Scientist: Which surface of the target does this minibinder cover?

Colleague: It lies along an exposed β-strand and reaches over the neighbouring sheet and a helix. The target is GTP-binding protein LepA from Bacteroidota, possibly just one domain of it. All structures and outcomes here are computed, and none is confirmed by experiment.

Scientist: The target sequence is: MTTYIAQFTAKHQILQVEQNSIFIWRQESGAIDTSLLEDKIKRESALHFYELVAGEDYDINQEDILVTIEKTQAFSG

The 87-residue starting binder is: RNWLALRPKVKIIPLPDGKSTKFIFDLYDENDKRVLIIEIILRRSGDDYFVPTNDYFLDDEEPDYEQIKEVGTRLAIQIHNYLEANQ

Predicted structure:
């Protein structure tokens, strides 16, 4: 098992809010499933944006979130 | 400066949502001078971790931002491993 870190940007296309952060996961060494990674980041970013609107009955639609993976890294340990 | 060799001291602040923890790292050089402060919020998402906040505070004229990002990334990994061991 190897720890992987992705640096990403998630932007809500309608609200025009943006998040620059990291996502951490573990998998066997090898290829990264970028589509799965982007889907996981979209879900978490949607929750993050939803919390930012604090008590509004506003649905955050994941389809409105654009995720860009800037960099990925693998770490031993 | 070797940003990767800085020595951290950590303050751990659990957040009210029950799944997030704020980590504040004070990072010291070889002369015990604090040269970098990193604030990380780590949120559990199933078996993964999401970092909604990753803030850096430093007072240096020519910082090596690539090494400083790597310091932050390494601390996030150490936090992840800590949380796994204590869950």
């Amino acid at each position: 098992m190897t720890t992987y870190i992705a640096q990403f940007t998630a932007k809500h296309q309608i609200l025009q809010v943006e998040q620059n952060s990291i996502f951490i996961w573990r998998q066997e060494s090898g290829a990264i499933d970028t589509s799965l990674l982007e889907d996981k980041i979209k879900r978490e970013s949607a929750l993050h944006f939803y919390e930012l609107v604090a008590g509004e009955d506003y649905d955050i639609n994941q389809e409105d979130i654009l995720v860009t993976i800037e960099k990925t890294q693998a770490f031993s340990g | 400066r070797n940003w990767l060799a800085l020595r951290p001291k950590v303050k751990i602040i659990p957040l009210p949502d029950g799944k997030s923890t704020k980590f504040i790292f004070d990072l010291y050089d070889e002369n015990d001078k604090r040269v970098l402060i990193i604030e990380i919020i780590l949120r559990r998402s199933g078996d993964d971790y999401f970092v909604p906040t990753n803030d850096y505070f430093l007072d240096d004229e020519e910082p090596d931002y690539e090494q400083i990002k790597e310091v932050g990334t390494r601390l996030a990994i150490q936090i992840h491993n800590y949380l796994e061991a204590n869950q």

We'll call the best design so far the template. Where does Tyr49Arg/Phe50Tyr/Glu70Pro stand against it? Binder Tyr49 pairs backbones with target Ile24, Phe50 rests against target Phe8, Gln19, Phe23 and Glu44, and binder Glu70 has no stable partner.

Colleague: Behind the template, by prediction. It has no reliable placement, so its contacts can't be read. Proline may disturb the binder's helix, but no single mutation can be blamed.

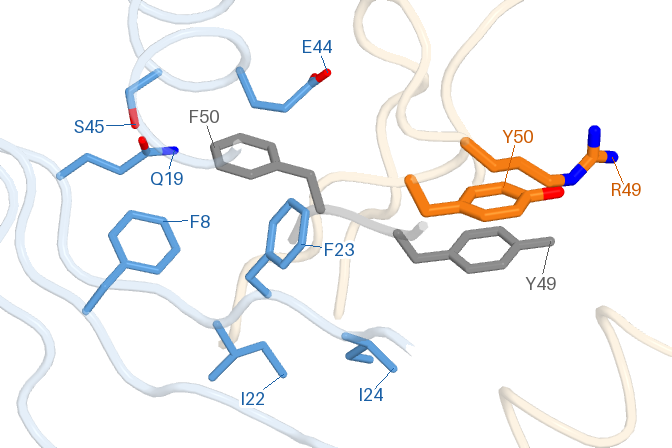
Phe50Tyr and Tyr49Arg laid onto the template's pose near target Phe8, Phe23 and Ile24, with old side chains gray, new ones orange and target residues blue. Each close-up shows one of several predicted models, with close polar atoms joined by dashes; the text follows the consensus of the predictions, so the two can differ.

Scientist: Imagine changing only Thr53Val, in the binder's fourth strand, where threonine makes no lasting target contact. How would affinity compare?

Colleague: Predicted affinity is much higher, and this becomes the template. Val53's backbone hydrogen-bonds to target Gln19 and Asn20, and its side chain meets Ile22. Replacing a hydroxyl with a methyl probably suits that nonpolar neighbour and helps the strands pair.

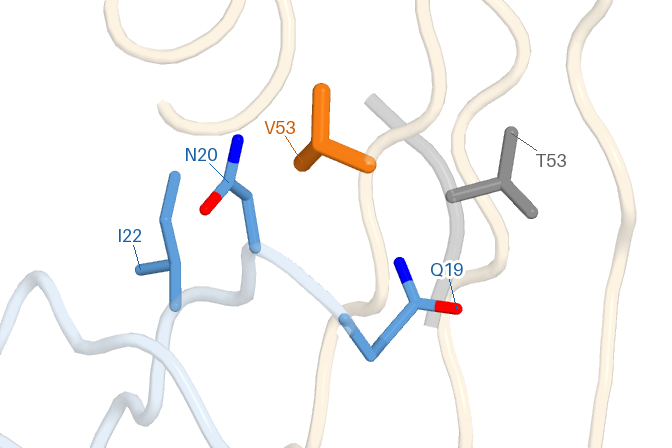
Thr53Val with target Gln19, Asn20 and Ile22.

Scientist: What is expected from Ser45Glu/Lys69Asn/Ile77Tyr? Binder Ser45 hydrogen-bonds to target Glu44, Lys69 forms a salt bridge with target Glu70, and Ile77 touches target Phe75.

Colleague: Much weaker binding is expected. The binder shifts and both polar links disappear, though Tyr77 still reaches Phe75. Placing glutamate near target Glu44 may cause repulsion, but that effect isn't isolated.

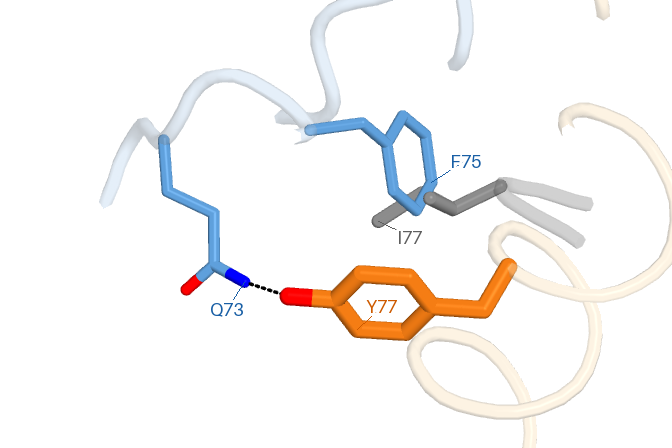
Ile77Tyr near target Gln73 and Phe75, with the old binder laid onto the new pose.

Scientist: Would switching to Asn54Arg improve our binder? The asparagine hydrogen-bonds to target Gln19.

Colleague: No, it's a large predicted setback. Arg54 only grazes target His48, and binder Val53 loses its hydrogen bonds to target Gln19 and Asn20. The long side chain seems unable to replace a short link that steadies this end of the strand.

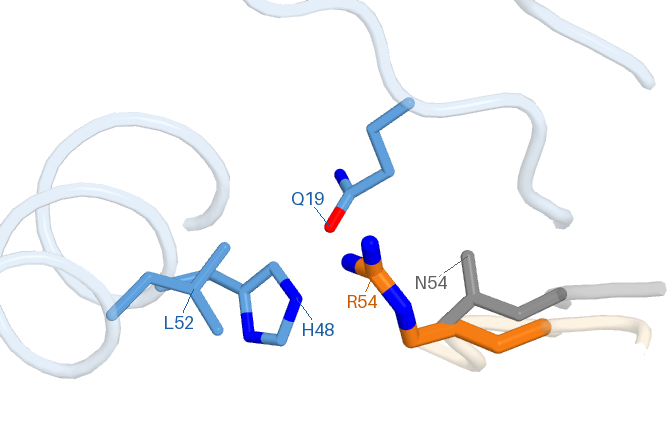
Asn54Arg with target Gln19, His48 and Leu52.

Scientist: Where does His80Tyr stand? This histidine, on the binder's helix, lies against target Ile24.

Colleague: Ahead in the predictions, so it is carried forward. Tyr80 keeps Ile24 and adds target Thr3, suggesting that the larger ring covers more of the sheet.

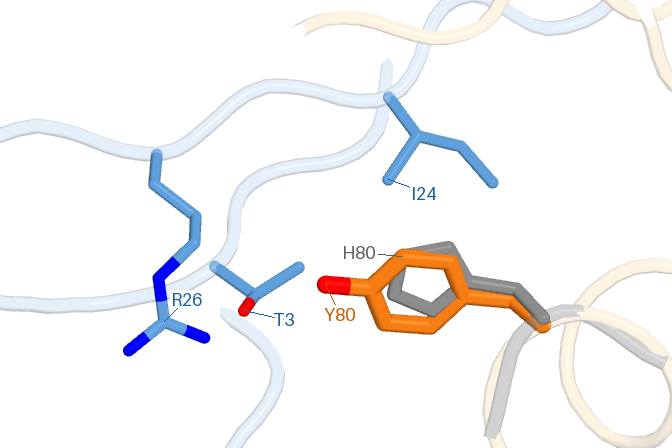
His80Tyr with target Thr3, Ile24 and Arg26.

Scientist: Suppose the only difference is Pro52Phe, where proline nestles against target Gln19 and His48. What happens to affinity?

Colleague: Modelled affinity falls sharply. Phenylalanine touches the same residues, but binder Phe50 loses target His48, and Val53 no longer pairs with target Asn20. The bulky ring probably pushes its neighbours out of place.

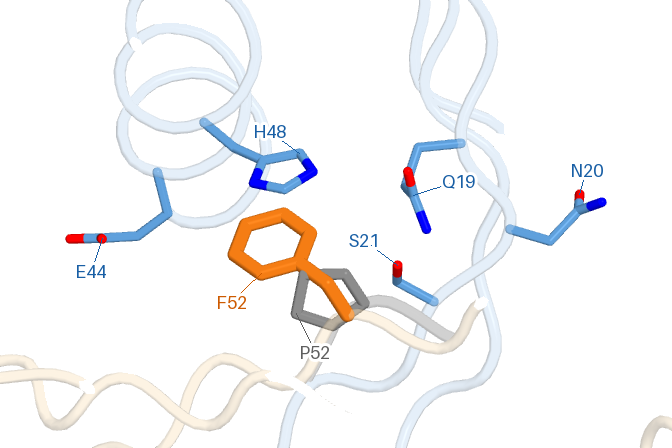
Pro52Phe with target Gln19, Asn20 and His48.

Scientist: What should we expect from Thr73Arg? This helix threonine hydrogen-bonds to target Gln7 and touches Ile22.

Colleague: Binding is expected to stay about the same, so the template stays. Arg73 touches both residues and hydrogen-bonds to target Gln73, but sits near the like charge of target Lys71. Gain and cost may cancel.

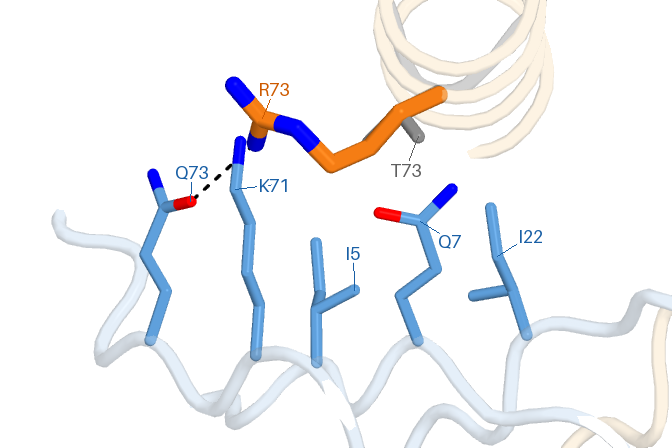
Thr73Arg with target Gln7, Ile22, Lys71 and Gln73.

Scientist: Would Asn54Tyr/Ile77Phe/Tyr80Met be an upgrade? Binder Asn54 bonds to target Gln19, Ile77 contacts target Ile5 and Phe75, and Tyr80 covers target Thr3 and Ile24.

Colleague: No, the prediction is far worse. Tyr54 trades the hydrogen bond for contact with target Ser21 and Ile22, Phe77 loses Ile5, and Met80 loses Thr3. Any of these losses could contribute.

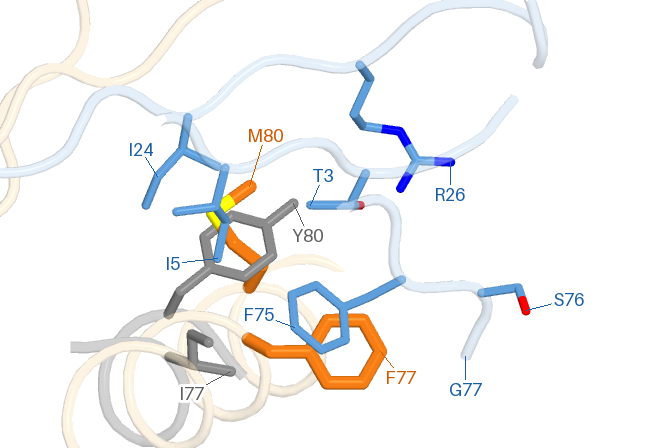
Ile77Phe and Tyr80Met with target Thr3, Ile5, Ile24 and Phe75.

Scientist: How does Val53Ser rank? The valine touches target Ile22 while its backbone bonds to Gln19 and Asn20.

Colleague: Far behind in predicted binding. Ser53 holds no stable contact, and binder Phe50 and Val51 lose some packing. Serine and threonine both fare poorly, which suggests that the backbone pairing here depends on a nonpolar side chain.

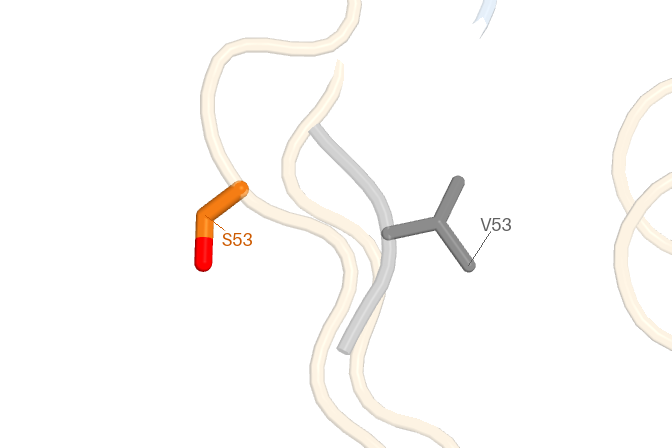
Val53Ser with the old binder laid onto the new pose and no target residue close enough to draw.

Scientist: Picture Thr73Tyr alone, replacing the threonine beside target Gln7 and Ile22. How does affinity compare?

Colleague: Computed affinity is comparable, and we keep threonine. Like arginine, tyrosine touches both residues and exchanges the hydrogen bond to target Gln7 for one to Gln73. The position apparently has room for large side chains without rewarding them.

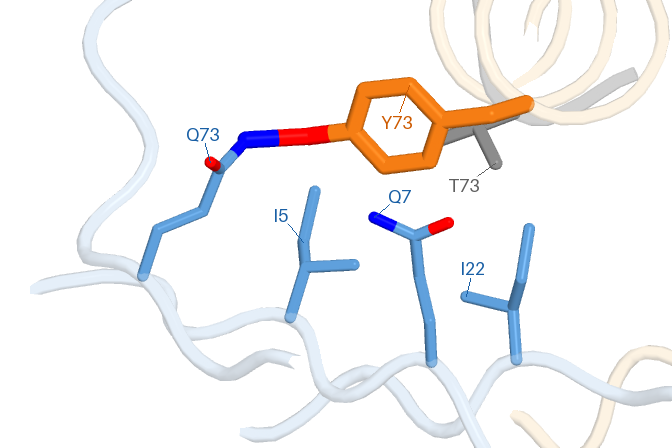
Thr73Tyr with target Gln7, Ile22 and Gln73.

Scientist: What is the outlook for Leu42Ala/Val51Met/Gly72Ala? Binder Val51 pairs with target Ile22 and lies against both it and Ile24; the other two have no consistent target contact.

Colleague: Improved binding is predicted, and all three enter the template. Met51 keeps valine's contacts, Ala72 brushes Ile22, and Ala42 stays off the target. Methionine may fill the space better, or alanine may stabilize the helix where glycine was, but the contacts don't settle which matters.

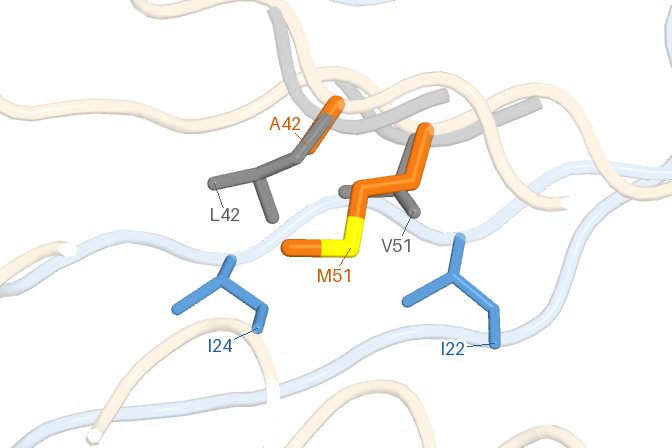
Val51Met and Leu42Ala with target Ile22 and Ile24.

Scientist: Would Glu70Trp help? The binder's glutamate only skims target Lys71.

Colleague: No, it's predicted to be a lateral move, and isn't kept. Tryptophan lies against target Lys71 and Gln73, but covering these flexible polar side chains probably earns little.

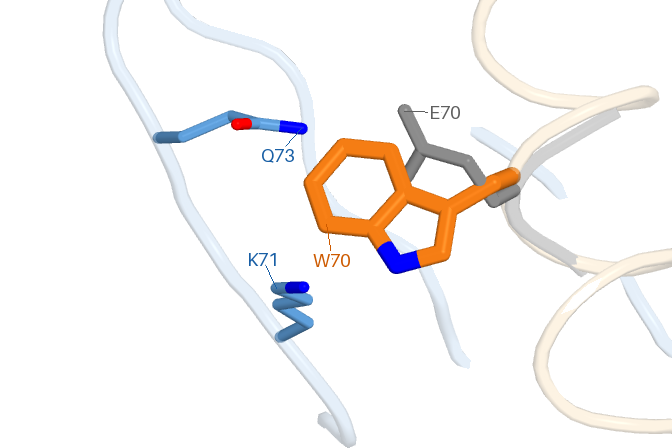
Glu70Trp with target Lys71 and Gln73.

Scientist: Where does Asp48Val/Tyr49Gln/Ala76Phe place? Binder Asp48 touches target Phe23 and Trp25 and forms a salt bridge with Lys40. Tyr49 pairs with target Ile24, and Ala76 meets target Ile22.

Colleague: Far behind, as modelled. The binder moves, losing that bridge and backbone pairing, along with Arg43's bridges to target Glu44 and Glu51. Phe76 reaches target Ile5, Ile24 and Phe75. Its bulk might displace the binder, or the strand mutations might loosen it.

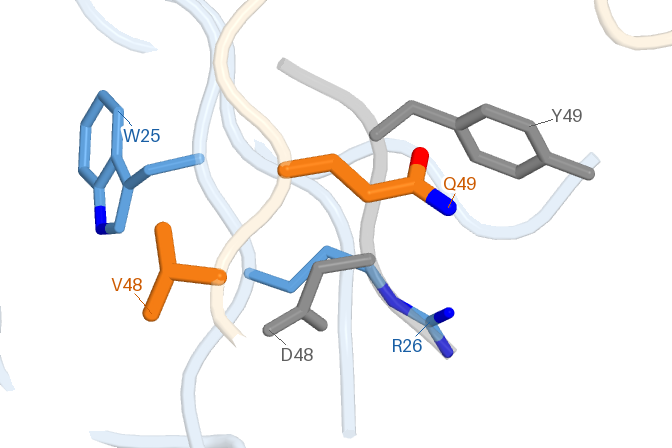
Asp48Val and Tyr49Gln near target Trp25 and Arg26, with the old binder laid onto the new pose.

Scientist: Imagine just Asn81His, where the helix meets target Gly77. Would affinity differ?

Colleague: It is roughly unchanged in the prediction, so asparagine stays. Histidine makes the same contact and seems to add nothing.

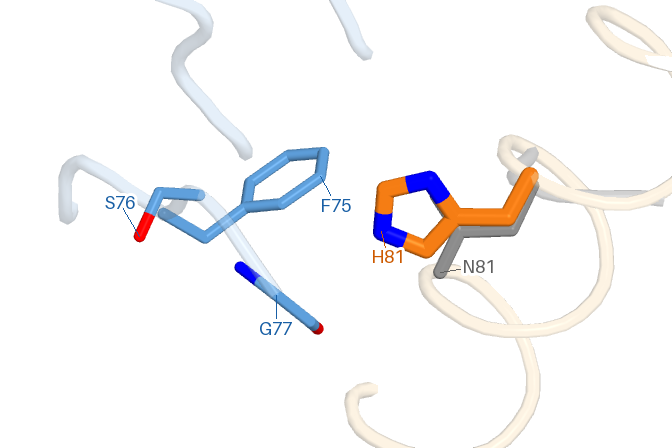
Asn81His with target Phe75, Ser76 and Gly77.

Scientist: What is expected of Asp47Ala, in a binder loop with no regular target contact?

Colleague: Similar predicted binding, and no change of template. Alanine finds no partner either, so this side chain probably matters little to the interface.

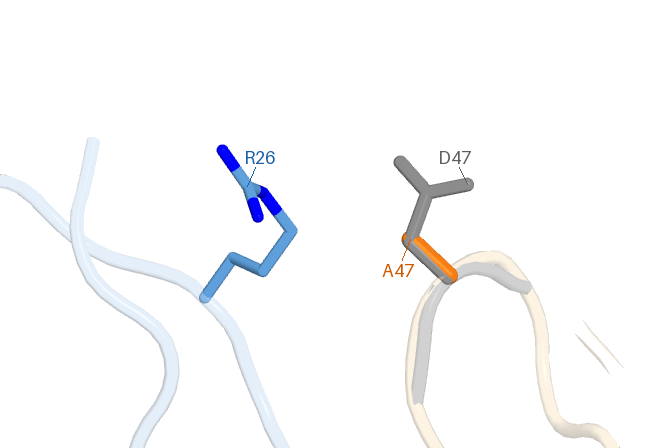
Asp47Ala with target Arg26.

Scientist: Would we gain from Glu70Gln, at the binder position that just reaches target Lys71?

Colleague: No, the computed result is a sideways step, and glutamate remains. Glutamine loses that faint contact, which suggests the charge contributes little.

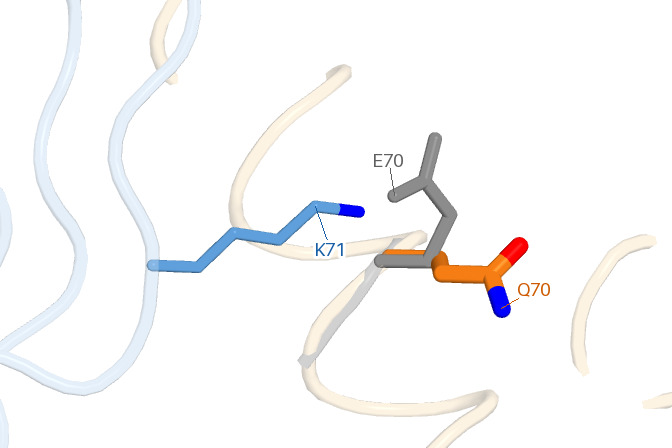
Glu70Gln with target Lys71.

Scientist: Where does Met51Thr stand? Methionine covers target Ile22 and Ile24 and pairs backbones with Ile22.

Colleague: Far behind the template, by prediction. Threonine retains only the Ile24 contact. A small polar side chain probably fits these isoleucines poorly, and the backbone bond goes with the lost packing.

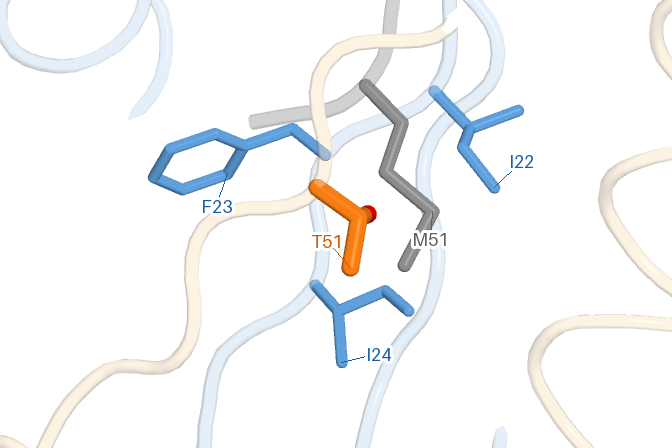
Met51Thr with target Ile22, Phe23 and Ile24.

Scientist: Consider Met51Val/Val53Ala/Glu70Arg. Binder Met51 and Val53 pair with the target strand and share its Ile22, while binder Glu70 grazes target Lys71. How would affinity compare?

Colleague: Predicted affinity is much lower, with no dependable pose to inspect. Valine at 51 was tolerated earlier, but shrinking both strand residues may remove too much packing, and arginine could repel Lys71. These effects can't be separated.

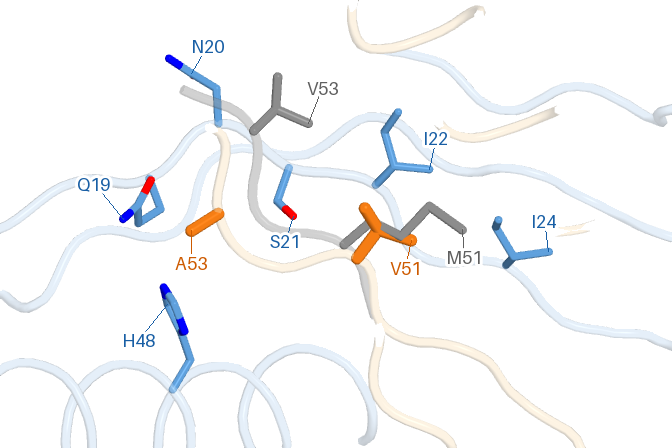
Met51Val and Val53Ala with target Gln19, Asn20, Ile22 and Ile24.

Scientist: What is the expected outcome of Asn54Asp, at the hydrogen bond to target Gln19?

Colleague: Binding is expected to be about equal, so asparagine stays. Aspartate preserves the bond. Set beside arginine, this suggests that a short side chain able to accept a hydrogen bond is what fits.

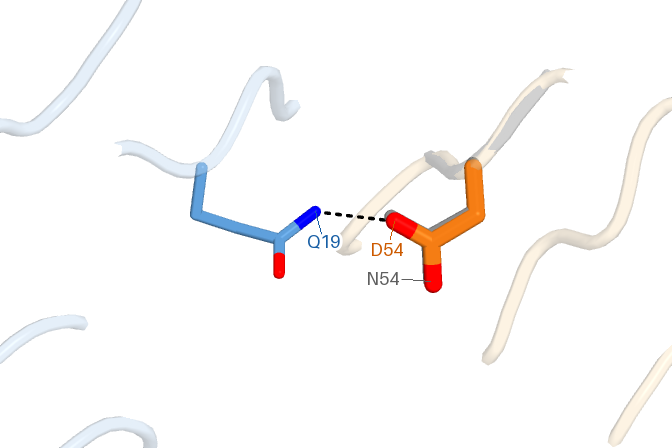
Asn54Asp with target Gln19.

Scientist: Which design is best overall?

Colleague: The template carrying Leu42Ala/Val51Met/Thr53Val/Gly72Ala/His80Tyr. It is predicted to bind far better than the start, with a confidently modelled interface.

Its sequence is: RNWLALRPKVKIIPLPDGKSTKFIFDLYDENDKRVLIIEIIARRSGDDYFMPVNDYFLDDEEPDYEQIKEVATRLAIQIYNYLEANQ

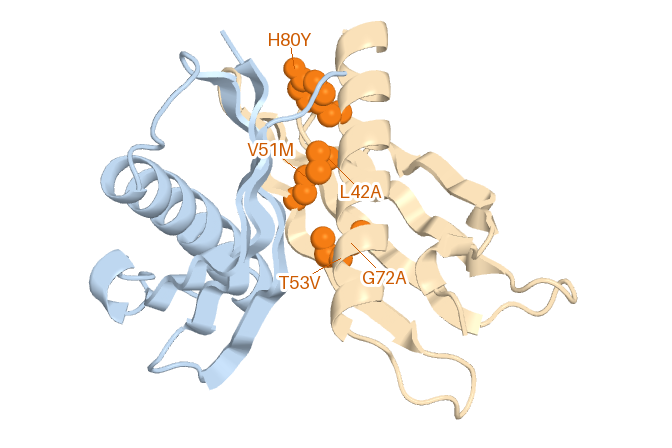
The final complex, with the target pale blue, the binder pale orange and side chains that differ from the start as orange spheres.

Scientist: So what does this target want from a binder?

Colleague: The predictions favor a strand whose positions 49, 51 and 53 pair backbones with target Ile24, Ile22 and Asn20. Nonpolar side chains appear to support that pairing: methionine or valine at 51, and valine at 53. Compact proline suits 52, and asparagine or aspartate at 54 reaches target Gln19.

Nearby, binder Phe50 sits among target Phe8, Phe23 and His48, while binder Arg43 and Asp48 meet opposite charges on the target helix, though no variant isolates their contributions. On the binder's helix, tyrosine is favored over histidine at 80, over target Thr3 and Ile24. Ile77 covers target Ile5 and Phe75, and Lys69 bridges to target Glu70.

The single mutations at binder positions 47, 70, 73 and 81 make little predicted difference, even when they add contacts. What the predictions disfavor is disturbing the paired strand, so avoid small polar residues at 51 or 53, a bulky ring at 52 and a long side chain such as arginine at 54.